# Substitutions in a nanobody designed against a Spirurina PDZ domain-containing protein

Target, a PDZ domain-containing protein from Spirurina (possibly a single domain of it): MQKRLLFLSFWRPTADPAQFSYSQDPEEVQLTKGSLGVGLALDGGRGSVFGDRPIVVKRIFEGGSAARSGRVKVGDQVLAIDGIDVTGMSYLEATKTLRSRPQGPITMIIRSRLL

Starting nanobody (VHH) binder: QVQLVESGGGSVQAGGSLRLSCAASGNTYNLDMMGWFRQGPGKEREGVASIDLDLRITYYTDSVKGRFTISQDNAKNTIYLQMNSLKPEDTAMYFCAGRVLTLIAPFEFEKTVYWGRGTQVTVSS

Predicted complex (target, then binder):
Amino acid sequence: MQKRLLFLSFWRPTADPAQFSYSQDPEEVQLTKGSLGVGLALDGGRGSVFGDRPIVVKRIFEGGSAARSGRVKVGDQVLAIDGIDVTGMSYLEATKTLRSRPQGPITMIIRSRLL
Amino acid sequence: QVQLVESGGGSVQAGGSLRLSCAASGNTYNLDMMGWFRQGPGKEREGVASIDLDLRITYYTDSVKGRFTISQDNAKNTIYLQMNSLKPEDTAMYFCAGRVLTLIAPFEFEKTVYWGRGTQVTVSS
């Protein structure tokens, strides 16, 4: 039963900046989307129960394209996918954006999580 | 199926401290976020603090920053809320919440949130 979620107020927490930082300059990385996809899952976004958060790499699947590339890691913030700005998106919107890319190269703009 | 059990609530005078605990049990393998919410008299339930258990990132609402600290004990599937410098405005029923991720497609999660029953915190002036 998920009915209690309908009565919660959204809240806008902020991360504790003393815990981590991100690279100052975004970087462009290229991944490959194969028939099984890119091999990573996103999280975060606007409108979640636990508050608005950046779109981040949540999981990198072993044996997948993202894992083999070595170009992204869990915790990296995703800013754009094939030139599409995702920084204001919900989780669903960002995931649909990634899922809709054609097979072949995908360009992402990220900020690397430091420590 | 995840069960969350809060403890540590009670009554204290303003300026005092309390430590809340929330123990998770059941099918906790994909439990990836936990947090504390509160509901004061005549108010809507609001978020207080949360933690991404995998990334170890903590989040706080502005009114508790510097006074409350969320932490985890992975060996016991437990989170804590250390509440210092308590104010009468902190009086509320405090609820633990936990999020479980289930893969429903190669890159998509279904996100299910479980709630505890709550523990009362009362701060008198």

Residues are numbered sequentially along each chain, not by an antibody scheme. All structures, and every gain, loss or lack of effect described here, were computed rather than measured.

The site had a charged center, where target Asp43 and Lys58 lay on strands and met residues from all three binder CDRs. On one side, target loops bearing Trp11, Val49, Phe50 and Arg53 met the binder's framework and adjoining CDR residues, while CDR2 ran along the target segment from Pro13 to Phe20. Elsewhere, CDR3 reached the target's glycine-rich loop, Leu36 to Gly39, and a helix carrying Tyr91, Thr95 and Arg99. Each trial was made from, and compared with, the best design up to that point, called the parent.

1. Threonine in place of binder Val113, in CDR3, reduced predicted binding. Valine had rested against target Val49, whereas threonine lay against target Trp11 in a shifted pose, and binder Met33 lost contact with target Phe50 and Arg53. The two side chains are similar in size, so the added hydroxyl probably suited this nonpolar patch poorly.

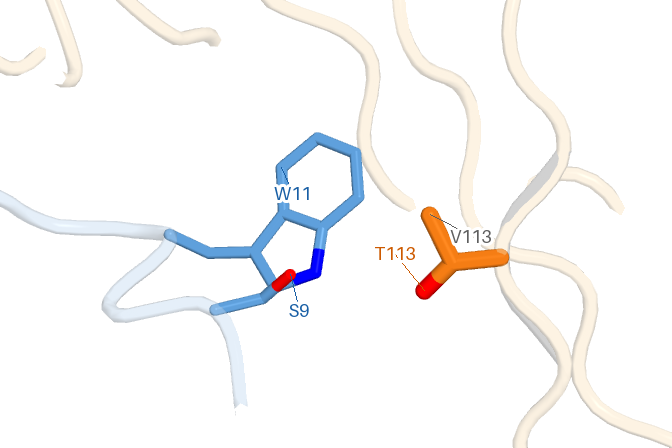
Threonine in place of binder Val113 near target Ser9 and Trp11, with the parent laid onto the new pose; in the close-ups the old side chain is gray, the new one orange and target residues blue. In every panel, a dashed line is a polar contact in that particular model; the text counts only contacts that most of the models share.

2. Methionine in place of binder Lys111, in CDR3, improved predicted binding. Lysine had formed a salt bridge with target Asp43 and leaned against target Tyr91. Methionine gave up the bridge but kept the tyrosine contact, while binder Phe107 gained contact with target Ala41, and binder Phe109 with target Lys58. An uncharged, flexible chain beside the aromatic ring apparently outweighed both the lost bridge and the lost hydrogen bonds from binder Thr58 to target Gln19. Met111 was carried forward.

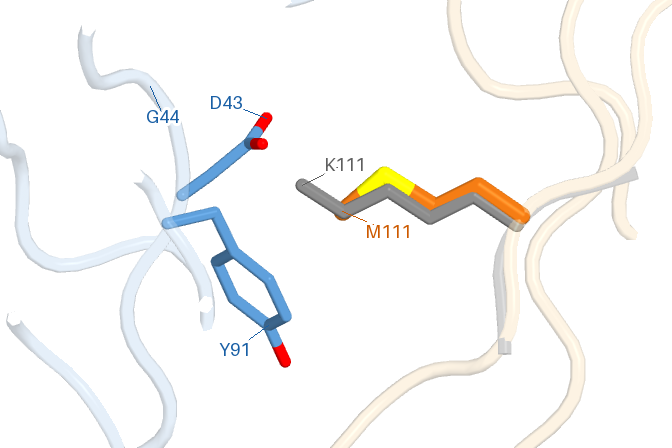
Methionine in place of binder Lys111, with target Asp43, Gly44 and Tyr91.

3. With proline in place of binder Glu108, in CDR3, the design ranked lower. Glutamate had touched Thr95 and formed a salt bridge with Arg99 on the target helix. Proline met target Tyr91 and Leu92 instead, and neighboring binder Phe107 lost contact with target Gly37, Gly39 and Leu40. The missing charge and a more constrained backbone may both have contributed.

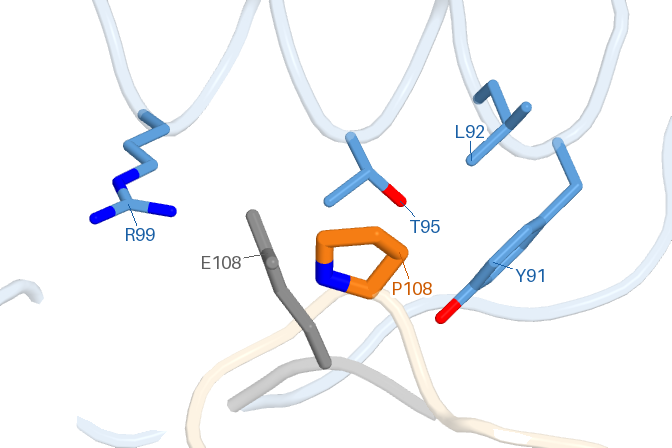
Proline in place of binder Glu108, with target Tyr91, Leu92, Thr95 and Arg99.

4. Arginine in place of binder Met33 (CDR1), aspartate in place of Phe107 and lysine in place of Glu110 (both CDR3) were together predicted to be strongly deleterious. In a shifted pose, Arg33 lacked methionine's contacts with target Phe50 and Arg53, and paired with target Asp43 close to the like charge of target Lys58. Asp107 exchanged the ring's broad contacts for hydrogen bonds to the backbone of target Val38 and Gly39. Position 110 had no lasting contact in either form. The loss could not be assigned to one substitution.

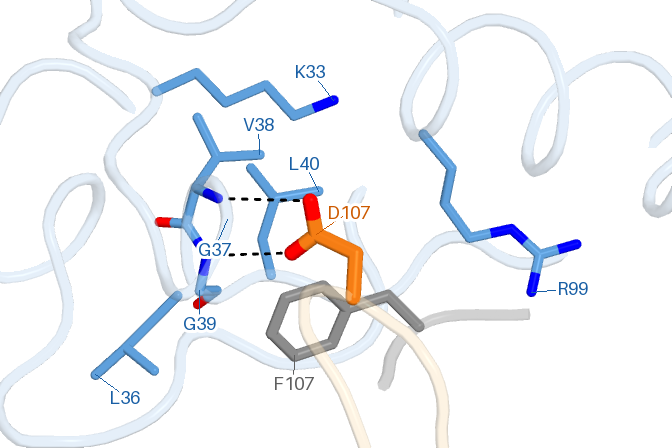
Aspartate in place of binder Phe107, with target Lys33, Leu36 to Leu40 and Arg99.

5. Serine in place of binder Asp32 (CDR1), asparagine in place of Asp54 (CDR2) and tyrosine in place of Phe109 (CDR3) sharply decreased predicted affinity. In the parent, both aspartates formed salt bridges with target Lys58, and Phe109 lay against target Ala41, Lys58, Arg59 and Tyr91. The variant could not be placed reliably on the target, so removal of negative charge around Lys58 was only a plausible explanation.

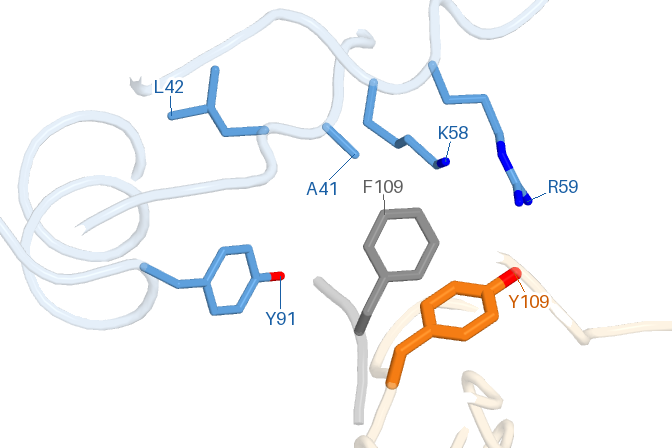
Tyrosine in place of binder Phe109, laid onto the parent's pose, with target Ala41, Leu42, Lys58, Arg59 and Tyr91.

6. A variant with arginine in place of binder Asp32 (CDR1), threonine in place of Asp52 and isoleucine in place of Leu55 (both CDR2) ranked far lower. All three original residues had engaged target Lys58, the aspartates through salt bridges, and Leu55 had also touched target Val74. No dependable binding geometry emerged. Removing acids and adding a positive charge beside the lysine was probably unfavorable, although the substitutions were not separated.

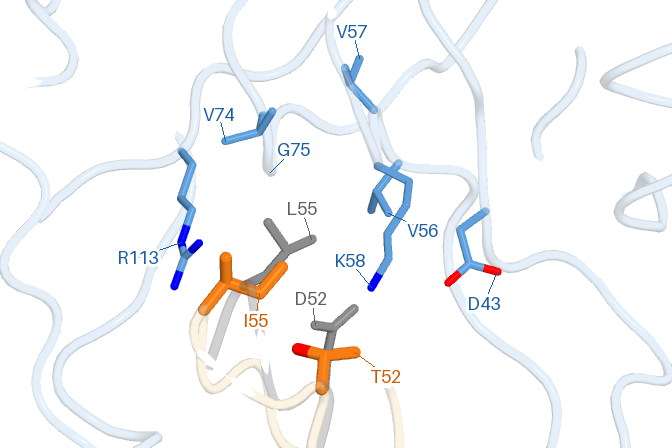
Isoleucine in place of binder Leu55 and threonine in place of Asp52, laid onto the parent's pose, with target residues including Asp43, Lys58, Val74 and Arg113.

7. Methionine in place of binder Ser50, in CDR2, was expected to hurt binding. Serine had sat against target Phe50 and hydrogen bonded to target Arg53. Methionine reached target Phe7 and Trp11 instead, and the pose moved, separating binder framework residue Phe37 from target Val49 and Phe50. This suggested that the original arrangement had little room for a longer side chain.

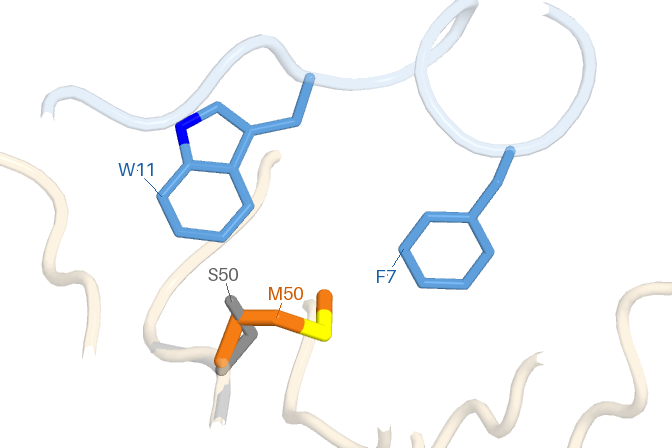
Methionine in place of binder Ser50, with target Phe7 and Trp11 and the parent laid onto the new pose.

8. Tyrosine in place of binder Phe109, this time alone, left predicted binding essentially unchanged. Tyrosine kept the contact with target Ala41 and the backbone hydrogen bond to target Tyr91. It added a hydrogen bond to target Arg59 but no longer lay against target Lys58, changes that may have offset each other. The parent was retained, and the result pointed to the aspartate substitutions as the likelier source of the loss in trial 5.

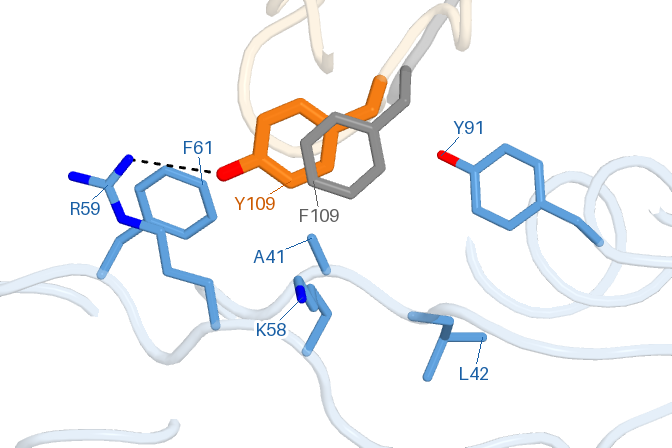
Tyrosine in place of binder Phe109, with target Ala41, Leu42, Lys58, Arg59, Phe61 and Tyr91.

9. Methionine in place of binder Ser50, tyrosine in place of Arg56 (both CDR2) and phenylalanine in place of Pro106 (CDR3) greatly reduced predicted binding. As in trial 7, the pose shifted, Met50 met target Trp11, and binder Phe37 left target Val49 and Phe50. Position 56 only grazed the target before and after. Phe106 rested on target Arg99, whereas proline had brushed target Leu36. The loss exceeded that with Met50 alone, suggesting a further cost from one or both added substitutions.

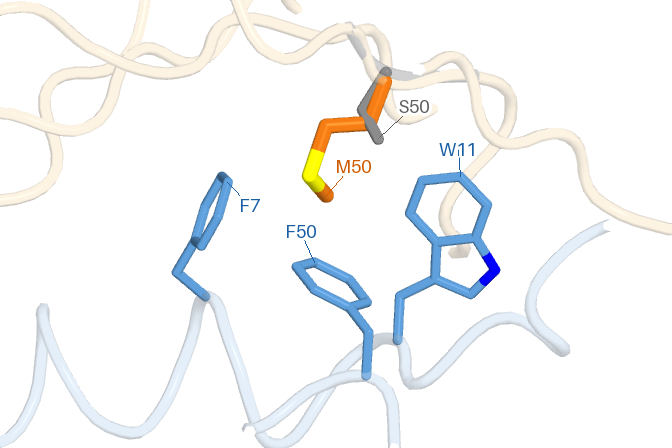
Methionine in place of binder Ser50, with target Phe7, Trp11 and Phe50 and the parent laid onto the new pose.

10. With leucine in place of binder Arg99, in CDR3, predicted affinity decreased steeply. Arginine had formed a salt bridge with target Asp43 while lying against target Phe50. Leucine did neither, touching target Trp11 in a rearranged complex. The arginine appeared to help fix the binder's orientation, despite the nearby positive charge of target Lys58.

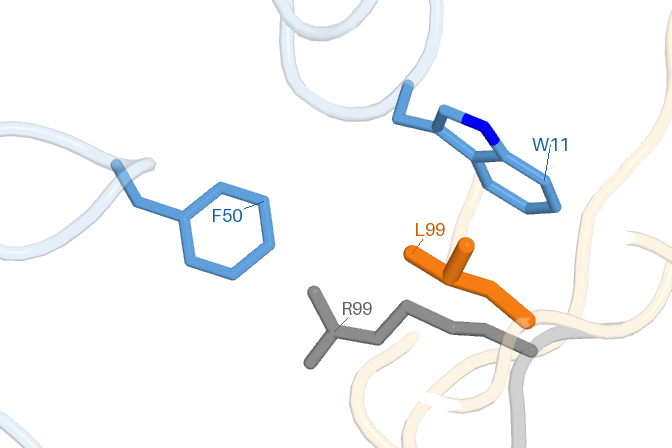
Leucine in place of binder Arg99, with target Trp11 and Phe50 and the parent laid onto the new pose.

11. Arginine in place of binder Ser50 was predicted to be highly deleterious. It still touched target Phe50 and hydrogen bonded to that residue's backbone, but serine's hydrogen bond to target Arg53 gave way to a close approach of like charges. Bulk probably hurt, as with methionine, and repulsion may have added to the cost.

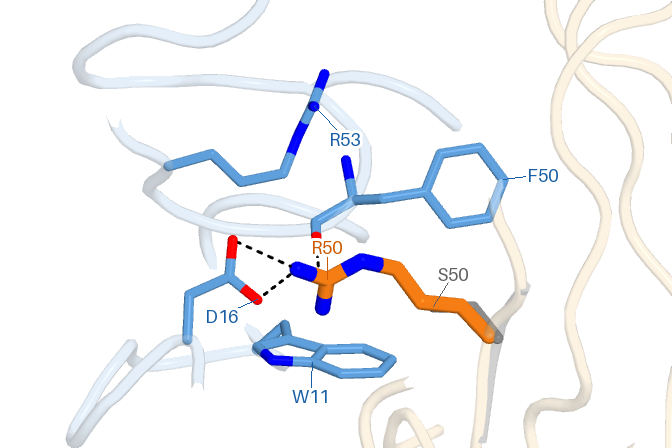
Arginine in place of binder Ser50, with target Trp11, Asp16, Phe50 and Arg53 and the parent laid onto the new pose.

12. Valine in place of binder Asp32, in CDR1, ranked far below the parent. Aspartate had formed a salt bridge with target Lys58 while sitting near the like charge of target Asp43. The valine variant's position on the target was uncertain. Every variant lacking Asp32 fared similarly, suggesting that this bridge mattered much more than any repulsion.

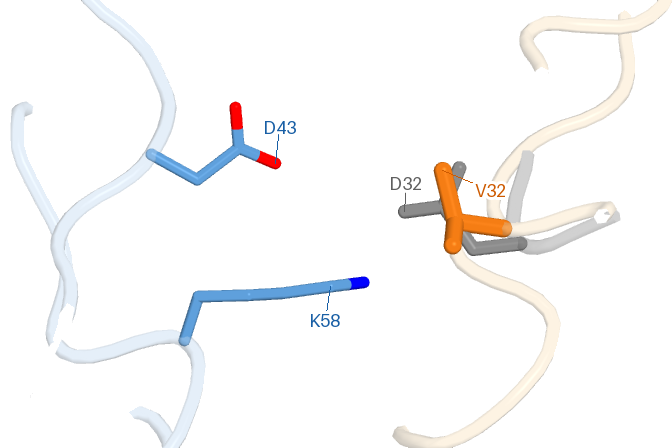
Valine in place of binder Asp32, laid onto the parent's pose, with target Asp43 and Lys58.

13. Arginine in place of binder Thr58, in CDR2, increased predicted affinity. In the parent, threonine made only glancing contact with target Ala15. Arginine formed a salt bridge and a backbone-to-backbone hydrogen bond with target Asp16, and lay against target Gln19 with a further backbone hydrogen bond. A long, positive side chain seemed to suit this acidic spot on the target loop. Arg58 joined Met111 in the parent.

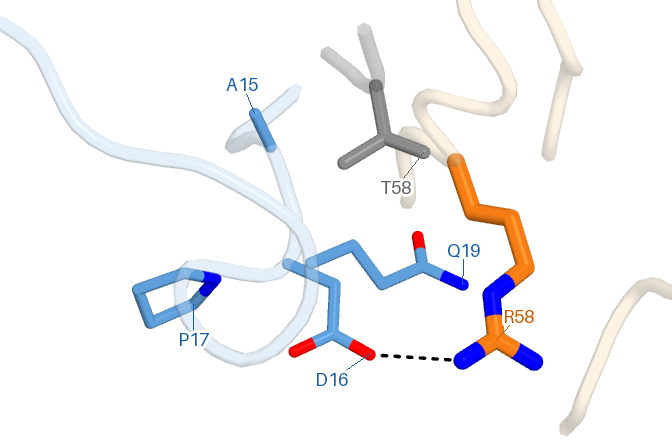
Arginine in place of binder Thr58, with target Ala15, Asp16, Pro17 and Gln19.

14. Isoleucine in place of binder Val113 was predicted to be neutral. Like valine, it rested against target Val49. Set beside the threonine result, this suggested that the position preferred a nonpolar side chain and tolerated a little extra size. Valine was retained.

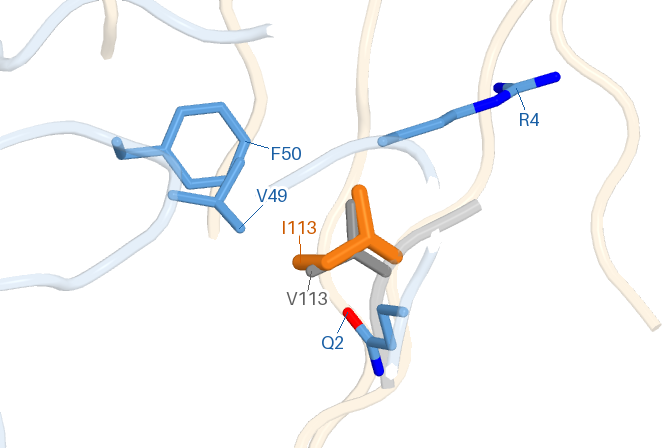
Isoleucine in place of binder Val113, with target Gln2, Arg4, Val49 and Phe50.

15. Valine in place of binder Met111 reduced predicted binding. Methionine had reached target Tyr91, whereas valine made no persistent contact with the target. Nonpolar character alone was apparently insufficient, the branched side chain probably being too short to reach the ring.

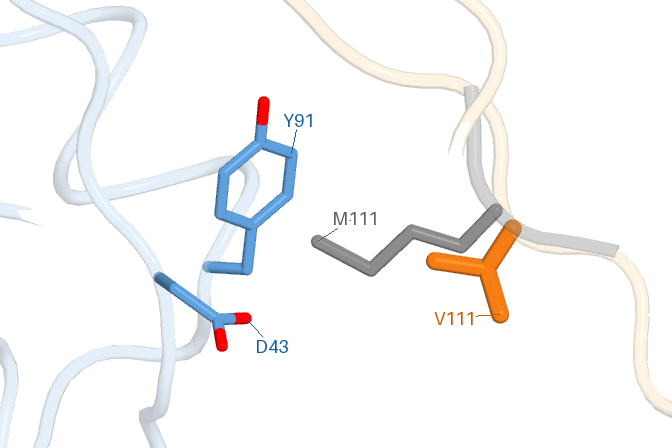
Valine in place of binder Met111, with target Asp43 and Tyr91.

16. Lysine in place of binder Arg99 was expected to hurt binding severely. Although still positive, lysine lost both the salt bridge with target Asp43 and the contact with target Phe50, and found no stable partner. Together with the leucine result, this implied a need for arginine's reach and flat guanidinium group, which can pair with a carboxylate while lying beside an aromatic ring.

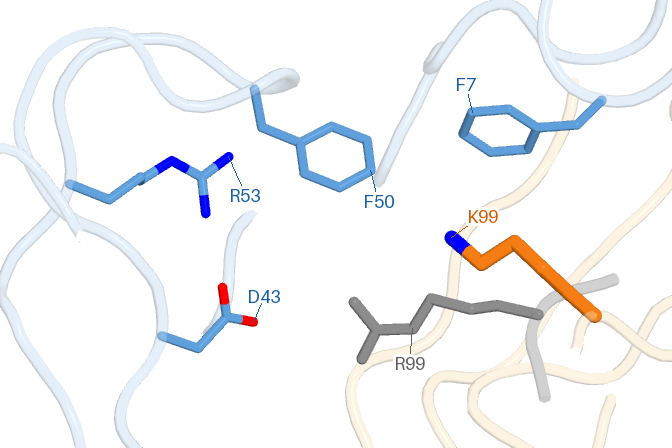
Lysine in place of binder Arg99, with target Phe7, Asp43, Phe50 and Arg53.

17. With tyrosine in place of binder Asp54, in CDR2, predicted binding was greatly reduced. The substitution removed a salt bridge with target Lys58, and the complex could no longer be modelled with confidence. Lost charge would also fit the asparagine variant of trial 5, although the bulk of tyrosine may have contributed here.

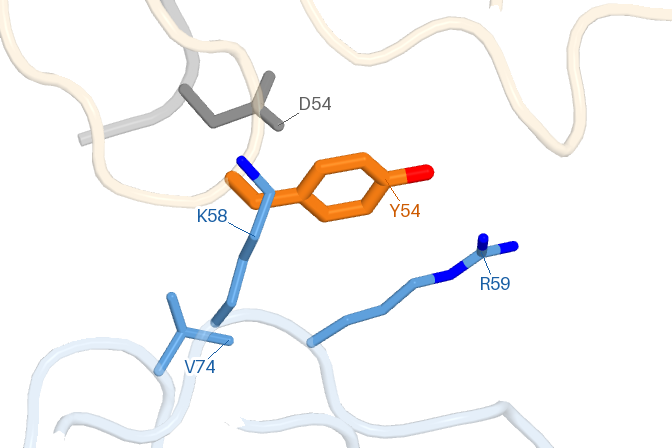
Tyrosine in place of binder Asp54, with target Lys58, Arg59 and Val74.

18. Valine in place of binder Ile57 (CDR2), aspartate in place of Phe107 and leucine in place of Phe109 (both CDR3) together improved predicted binding. Phe107 had lain across the target's glycine-rich loop, whereas Asp107 hydrogen bonded to the backbone of target Val38, Gly39 and Leu40 and touched target Leu98. PDZ domains typically hold a peptide's terminal carboxylate in such a loop, and aspartate may have mimicked that group.

Val57 kept contact with target Phe20 but not Arg113, and Leu109 kept target Ala41 and the backbone hydrogen bond to target Tyr91. Binder Asp54 also gained a salt bridge with target Arg59. All three substitutions were kept, but none could be credited alone, and Asp107 had also been present in the much lower-ranked variant of trial 4.

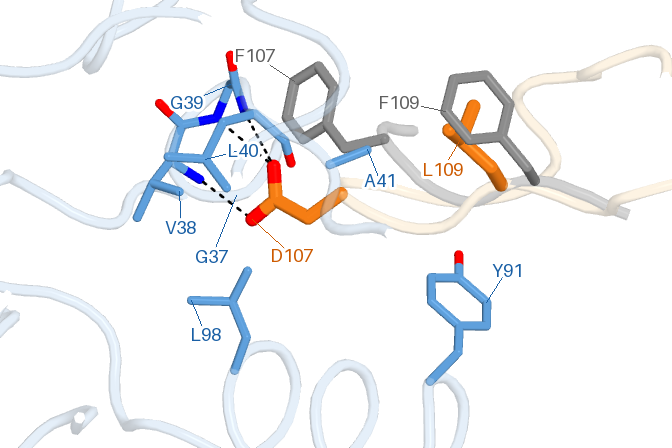
Aspartate in place of binder Phe107 and leucine in place of Phe109, with target Gly37 to Ala41, Tyr91 and Leu98.

The design from trial 18 was the best overall. It carried Val57, Arg58, Asp107, Leu109 and Met111, ranked far higher than the starting nanobody, and had a confidently predicted interface.

Final binder: QVQLVESGGGSVQAGGSLRLSCAASGNTYNLDMMGWFRQGPGKEREGVASIDLDLRVRYYTDSVKGRFTISQDNAKNTIYLQMNSLKPEDTAMYFCAGRVLTLIAPDELEMTVYWGRGTQVTVSS

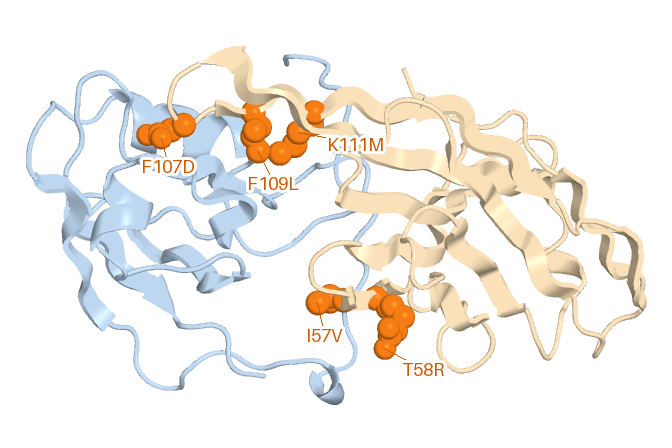
The whole final complex, with the target pale blue, the binder pale orange and the side chains that differ from the start shown as orange spheres.

At the center of the site, the predictions favored binder aspartates at positions 32, 52 and 54 around target Lys58, although Asp52 was never changed alone. They also favored arginine specifically at binder position 99, against target Asp43 and Phe50. Beside the target's Val49 and Phe50, they preferred a small serine at binder position 50 and valine or isoleucine at 113. Toward the edges, they favored binder Arg58 near target Asp16 and Gln19, binder Glu108 facing target Arg99, and a long, uncharged side chain at binder position 111 reaching target Tyr91. Binder Asp107 at the glycine-rich loop was favored in combination with Val57 and Leu109.

The predictions argued against removing the acids around target Lys58. In the binder, they also disfavored replacing Arg99 even with lysine, adding bulk or positive charge at 50, introducing proline at 108, shortening the side chain at 111, and making 113 polar.